Variants of an antibody Fv against a Thermoproteaceae oxidoreductase

The target is an oxidoreductase from Thermoproteaceae, or one domain of it: MKIYEVKGPCPELGVTLARIAAELGEGEEALVVSKWRYVINDLKNSASLLGLEIVAVQEQGDRVQVVVKKSRQALHL

The starting heavy (HC) and light (LC) chains, each numbered sequentially, are: VH: QITLKESGPTLVKPTQTLTLTCTVSGFSLTDNLVHWIRQPPGKALEWLGVILWEDFTNYNAAFMSRLTITKDNSKNQVVLTMNNMDPVDTATYYCARSKKLTTIIDYWGQGTLVTVSS VL: DIQMTQSPSSLSASVGDRVTITCKASQDIQDNLAWYQQKPGKAPKLLIYDATTLQTGVPDRFSGSGYGTDFTFTISSLQPEDIATYFCQQHARLPRTFGQGTKLEIK

The predicted pose of the binder on its target:
Amino acid sequence: MKIYEVKGPCPELGVTLARIAAELGEGEEALVVSKWRYVINDLKNSASLLGLEIVAVQEQGDRVQVVVKKSRQALHL
Amino acid sequence: QITLKESGPTLVKPTQTLTLTCTVSGFSLTDNLVHWIRQPPGKALEWLGVILWEDFTNYNAAFMSRLTITKDNSKNQVVLTMNNMDPVDTATYYCARSKKLTTIIDYWGQGTLVTVSS
Amino acid sequence: DIQMTQSPSSLSASVGDRVTITCKASQDIQDNLAWYQQKPGKAPKLLIYDATTLQTGVPDRFSGSGYGTDFTFTISSLQPEDIATYFCQQHARLPRTFGQGTKLEIK
């Protein structure tokens, strides 16, 4: 299981999601960690566009962890 | 030389809190993950949780309510705290390392047996 | 959680024999499987990761195969020092889960 960290605002999540989408095979899971709470809402709004499904969300203080899965149904727009 | 060593009490009474310390050498806690795993006598290994390089933690849901993992990078120490111990928690407790990007557990400590008994 | 079912639970073989142990995952884990050797009173030692990749310093008589849910661990010619318990572990998802182990003995 690969772990990815979102270390900052705006462009960091987009860059990280593009990497996850390119590196994960179908059905594989990855852990996304961040101390930036915006990551949760932005993942909810954008993950499916990259073929990523949110499997779990965990919050511990200012820390967030999100498990994402590469879907067999890549979204074709 | 990569080493991990568990230390702490070997006998704990029911309801007490267990505290174990993992002392590491040969790698940095800023670039590596430390896992806690236990093996009850005659049973399969059970993964308890992991602490990441920025103090992110992930716990096995079965233990999450009573488990805390912390670390001190300057002391090369990772600490397991488990509340409300019960005789079924009797096991050998291991700390183990994985590299940041691979998450494959490659080095284990020798383990420490913790007995929970009146 | 992904359950790992390992067989056989124990095995007795002679020096020089080929030994085969199997591990089955309850879900597709692709190649995210590791094999460990644990000798009595010692820490587990990583032998194989990513189903087929030998850890540095591990003798080439050890090998692994499989993809998806069905995995095989093989010792091509059993040596006396191979007396141990062997177990698989999936590294696809959290929590990490382990096979119950195979105790290997020499006749």

Every structure and binding outcome here is computed rather than measured.

The first mutant carries HC L101→N in CDR-H3. Put simply, the edit is predicted to make the binder stick far more tightly. The start has no reliable placement on the target, whereas the mutant settles with HC N101 grazing target I3. So light a contact does not explain the gain. This mutant becomes the incumbent, the design on which further edits are made.

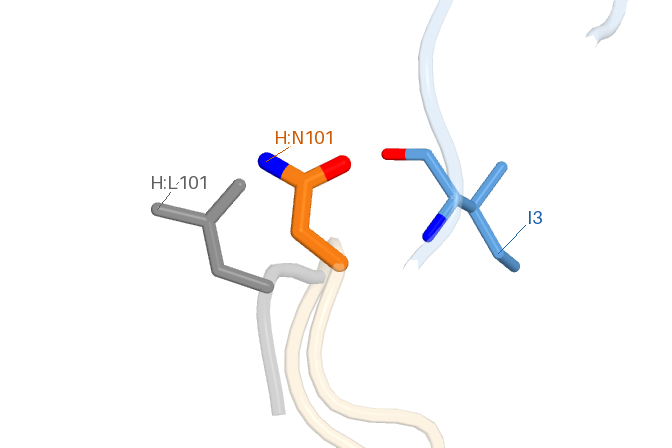
HC L101→N beside target I3, with the old side chain gray, the new one orange and the target blue. The close-ups each come from a single predicted structure, whose polar contacts are dashed; the description keeps to bonds found in a majority of the models.

The pair HC Y59→L in CDR-H2 and HC T103→F in CDR-H3 seems to hurt predicted binding. HC position 59 loses a faint contact with target Q60. Threonine at HC 103 hydrogen-bonds to the backbone of target M1 and rests against I3; phenylalanine covers target M1, I3 and L31 but lacks that bond. The missing hydroxyl may matter, though either edit could be responsible.

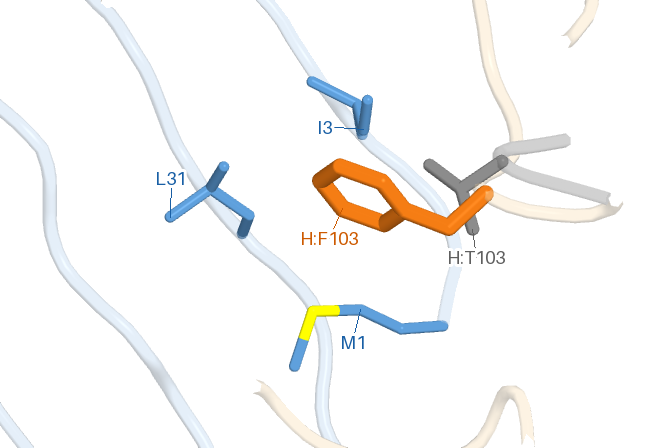
HC T103→F with target M1, I3 and L31.

LC N32→Y in CDR-L1 can be called about neutral for predicted binding. Asparagine only brushes target M1 and E28, while tyrosine lies against E28 and hydrogen-bonds to it. Contacts shift elsewhere, and lost hydrogen bonds from HC T57 and N58 to target Q65 may offset the gain. The incumbent stays.

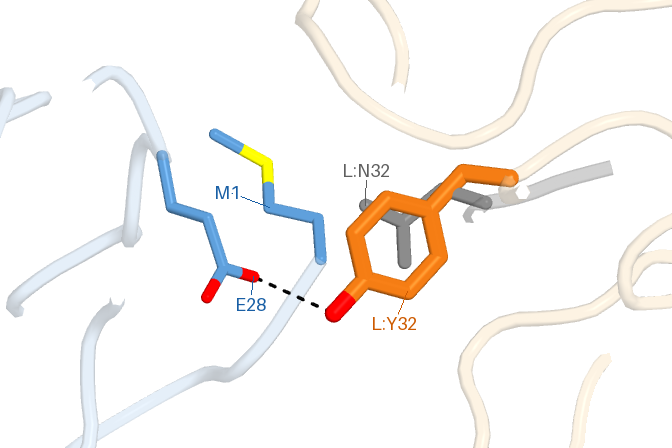
LC N32→Y with target M1 and E28.

With HC E54→D in CDR-H2 and HC T103→S on the binder, predicted binding is far below the incumbent's. In the incumbent, HC E54 makes a backbone hydrogen bond with target R63, and HC T103 engages target M1 and I3. The mutant cannot be placed reliably. Serine keeps the hydroxyl but lacks threonine's methyl group, a possible cause that this pairing cannot isolate.

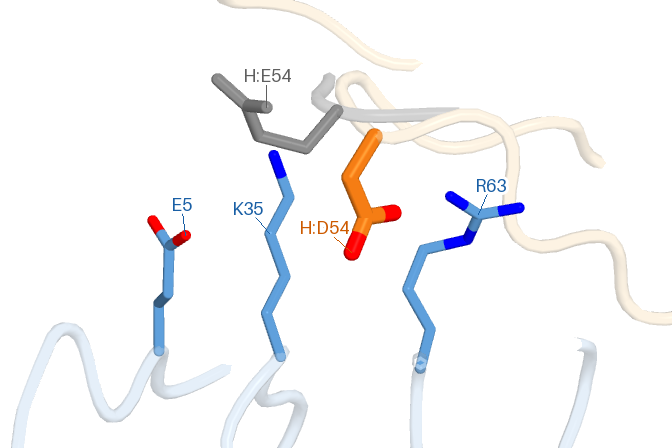
HC E54→D with target E5, K35 and R63.

Together, LC N32→P and LC R93→L in CDR-L3 are predicted to make the binder stick far less tightly. No dependable complex forms. Leucine cannot reproduce arginine's salt bridge to target E29 or its hydrogen bond to the G27 backbone, and proline may distort CDR-L1.

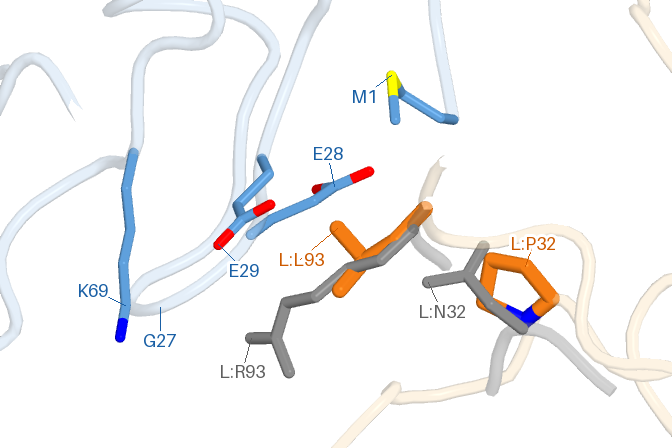
LC R93→L and LC N32→P with target M1, G27, E28, E29 and K69.

The LC R93→K edit seems to do little to predicted binding. Lysine keeps the packing and salt bridge with target E29, while shedding both the bond to target G27 and a close approach to the positive K69. This suggests that positive charge is the useful feature. The incumbent retains arginine.

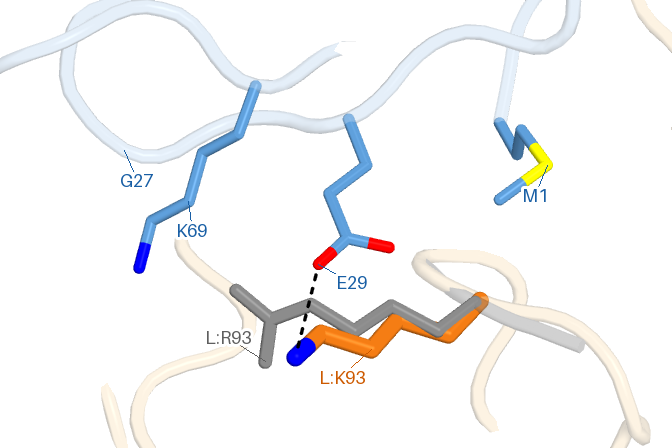
LC R93→K with target G27, E29 and K69.

HC T57→V in CDR-H2 with LC D31→K in CDR-L1 counts as a predicted winner for binding. Valine gives up a hydrogen bond to target Q60 but keeps the backbone bond with Q65. Lysine finds no lasting partner, yet it removes a negative charge from beside target E28. Reduced repulsion is a plausible cause, though the edits are not separated. Both pass into the new incumbent.

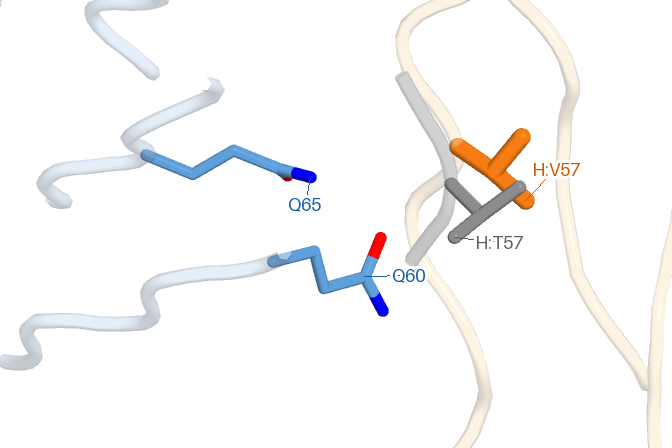
HC T57→V with target Q60 and Q65.

With HC Y59→E and LC A92→I in CDR-L3, computed binding is sharply down against the incumbent. The original contacts are slight, tyrosine with target Q60 and alanine with target M1 and E29, and the mutant has no trustworthy placement. The contacts do not reveal which edit is at fault.

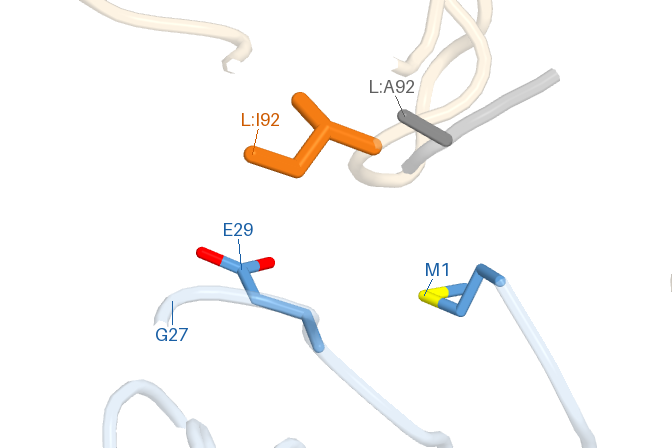
LC A92→I with target M1, G27 and E29.

HC L33→W in CDR-H1 and HC T103→P are expected to make the binder hold far less tightly. Both original residues lie by target I3, and the mutant finds no clear docking position. Proline has neither a hydroxyl nor a backbone NH to offer target M1, and tryptophan may be too bulky.

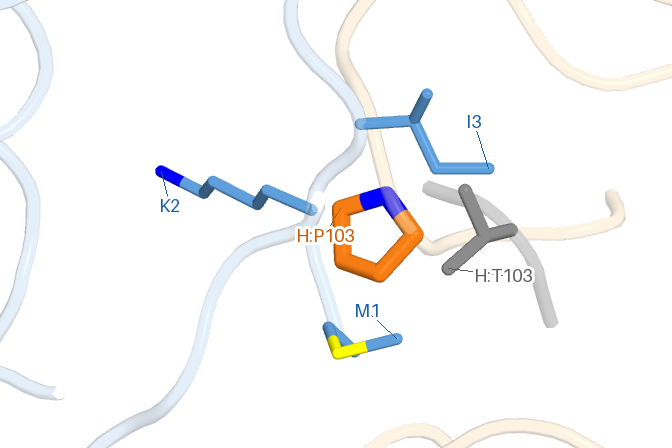
HC T103→P with target M1, K2 and I3.

The HC Y59→W edit seems to hurt modelled binding badly. Where tyrosine merely skims target Q60, tryptophan spreads over target L31, Q58, Q65 and V67, while HC F56 loses contact with target K35. The larger ring may displace the loop; more contact does not ensure a better fit.

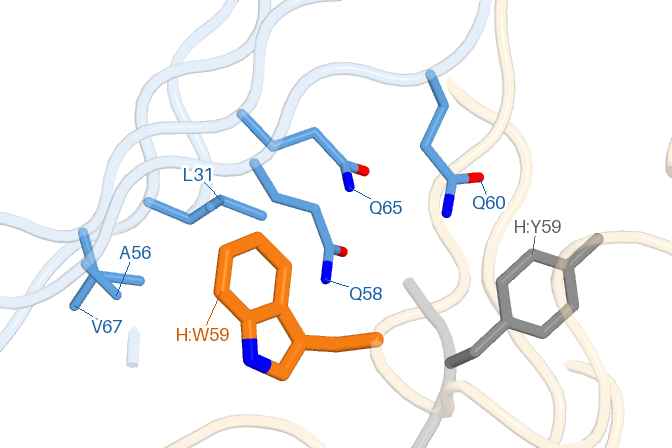
HC Y59→W with target L31, Q58, Q60, Q65 and V67.

HC N58→D in CDR-H2 with LC R93→T is a heavy loser for predicted binding. In the incumbent, asparagine hydrogen-bonds to target Q65 and arginine pairs with target E29. The mutant's placement is uncertain, and disturbing either interaction could account for the decline.

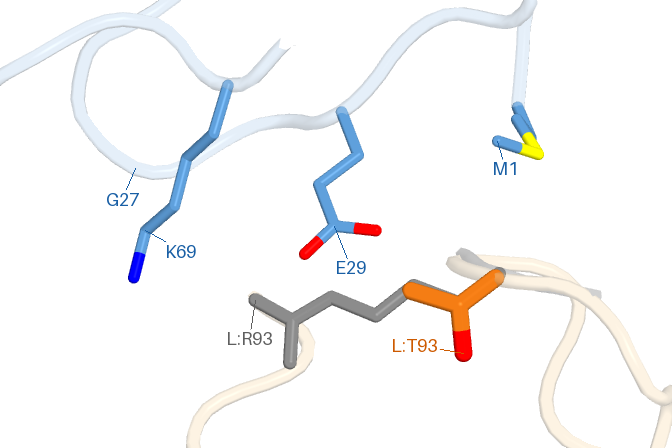
LC R93→T, laid onto the earlier design's pose, with target G27, E29 and K69.

With HC L33→F and HC T103→R, predicted binding falls far below the incumbent's. No convincing complex emerges. Both edits add bulk near target I3, and arginine replaces the hydroxyl suited to the target M1 backbone, so crowding or a lost bond may be responsible.

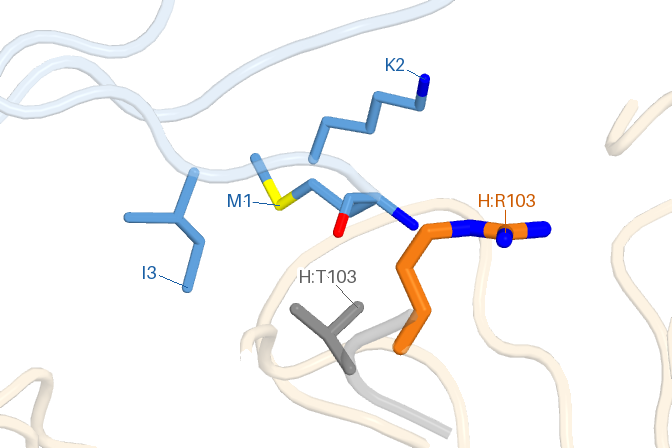
HC T103→R, laid onto the earlier design's pose, with target M1, K2 and I3.

Put simply, HC F56→N in CDR-H2 is predicted to loosen the binder's grip greatly. Phenylalanine lies across target V33, S34, K35 and R63. Asparagine touches target R63 and Q65 and hydrogen-bonds to the latter, while HC L52 loses target V33. The new polar bond apparently cannot replace a broad aromatic surface.

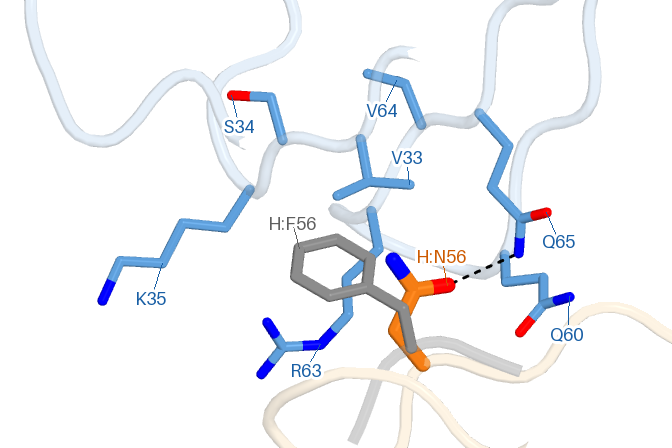
HC F56→N with target V33, S34, K35, R63 and Q65.

The pair HC F56→E and LC R93→N seems to hurt computed binding severely. Glutamate forms a salt bridge with target R63 but abandons the ring's other contacts. Asparagine only grazes target M1 and E29, so the salt bridge there disappears. Both losses may contribute.

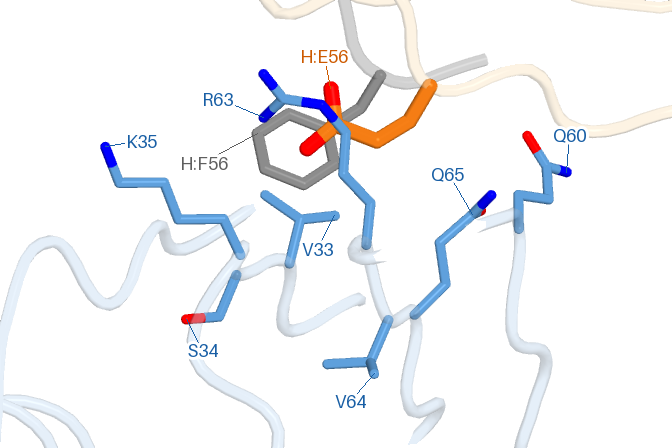
HC F56→E with target V33, S34, K35 and R63.

LC A92→W can be called a loser for predicted binding. Alanine sits lightly by target M1 and E29; tryptophan presses against target G27 and E28, and LC Q30 loses its own contact with E28. The large ring may compete with that neighbour for space.

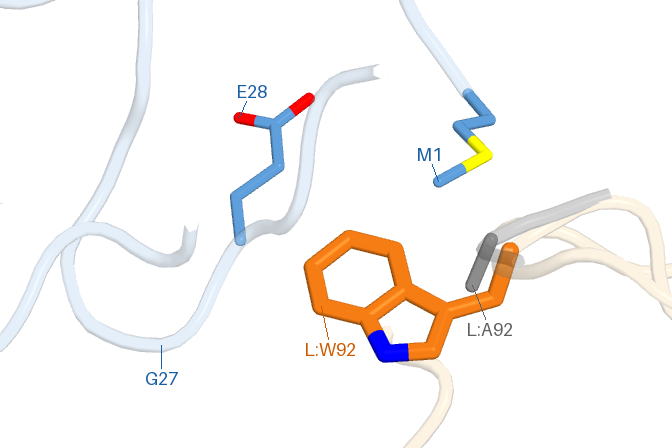
LC A92→W with target M1, G27 and E28.

With HC E54→D and LC R96→L in CDR-L3, predicted binding is up against the incumbent. Here glutamate lies against the like-charged target E5, whereas the shorter aspartate rests on target R63 and makes a backbone hydrogen bond with it. LC position 96 loses a faint touch on target M1. HC L33 and W53 gain packing, though HC L52 and F56 lose some. Eased repulsion may help, but neither edit is tested alone. Both are carried forward.

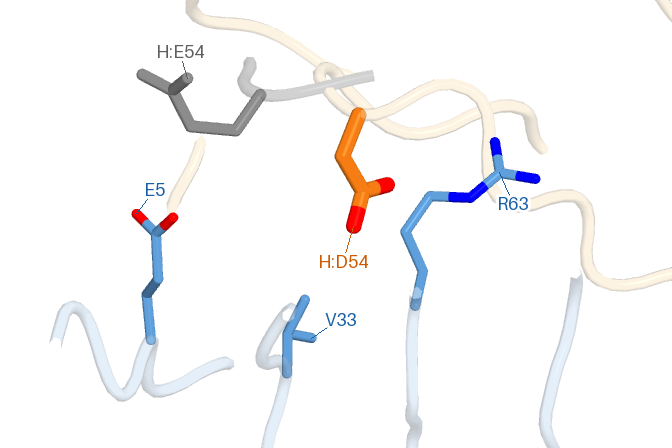
HC E54→D with target E5, V33 and R63.

HC L33→Y is predicted to make the binder stick far less tightly. Tyrosine meets target I3 as leucine does, but HC W53 slips from target I3 and V33 and reaches K7, and HC D54 loses its packing against target R63. Crowding is a reasonable inference, consistent with the mutants bearing tryptophan or phenylalanine here.

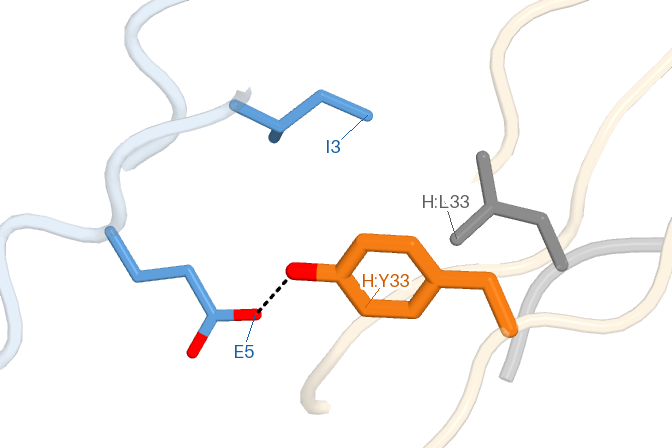
HC L33→Y with target I3 and E5.

The best design overall carries HC E54→D, T57→V and L101→N with LC D31→K and R96→L. It has a confidently modelled interface and is predicted to bind far better than the start: VH: QITLKESGPTLVKPTQTLTLTCTVSGFSLTDNLVHWIRQPPGKALEWLGVILWDDFVNYNAAFMSRLTITKDNSKNQVVLTMNNMDPVDTATYYCARSKKNTTIIDYWGQGTLVTVSS VL: DIQMTQSPSSLSASVGDRVTITCKASQDIQKNLAWYQQKPGKAPKLLIYDATTLQTGVPDRFSGSGYGTDFTFTISSLQPEDIATYFCQQHARLPLTFGQGTKLEIK

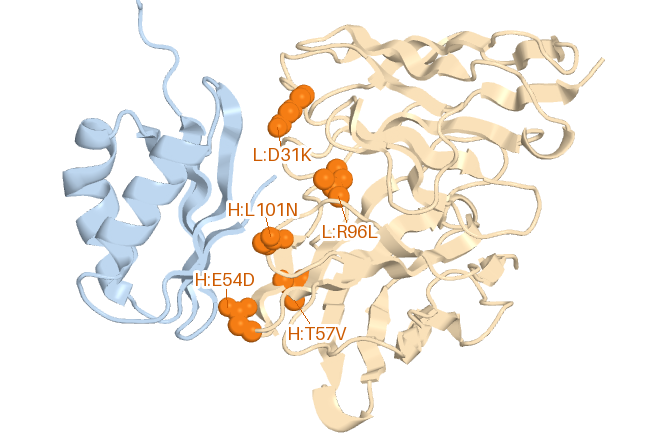
The final complex, with the target pale blue, the binder pale orange and side chains that differ from the start as orange spheres.

The predictions favor a binder that hydrogen-bonds to the target's N-terminal backbone. HC N101 pairs with target I3, while HC T103 and LC H91 pair with target M1. Asparagine is much preferred to leucine at HC 101, and every mutant replacing HC T103 fares worse, although each also carries a second edit. Nearby, target I3 and V33 take hydrophobic cover from HC L33, L52 and W53. An aromatic ring is favored at HC 56, which in the final complex lies along target Q58, E59, Q60, R63 and Q65, flanked by hydrogen bonds from HC D54, D55, V57 and N58.

The modelled interface also favors complementary charge: arginine or lysine at LC 93 for target E29, with HC K100 meeting target E5 and LC D28 meeting target R72. The predictions argue against aromatic bulk at HC 33, tryptophan at HC 59 or LC 92, and polar replacements for HC F56. More tentatively, since the evidence comes from paired edits, they disfavor acidic side chains close to target E5 or E28.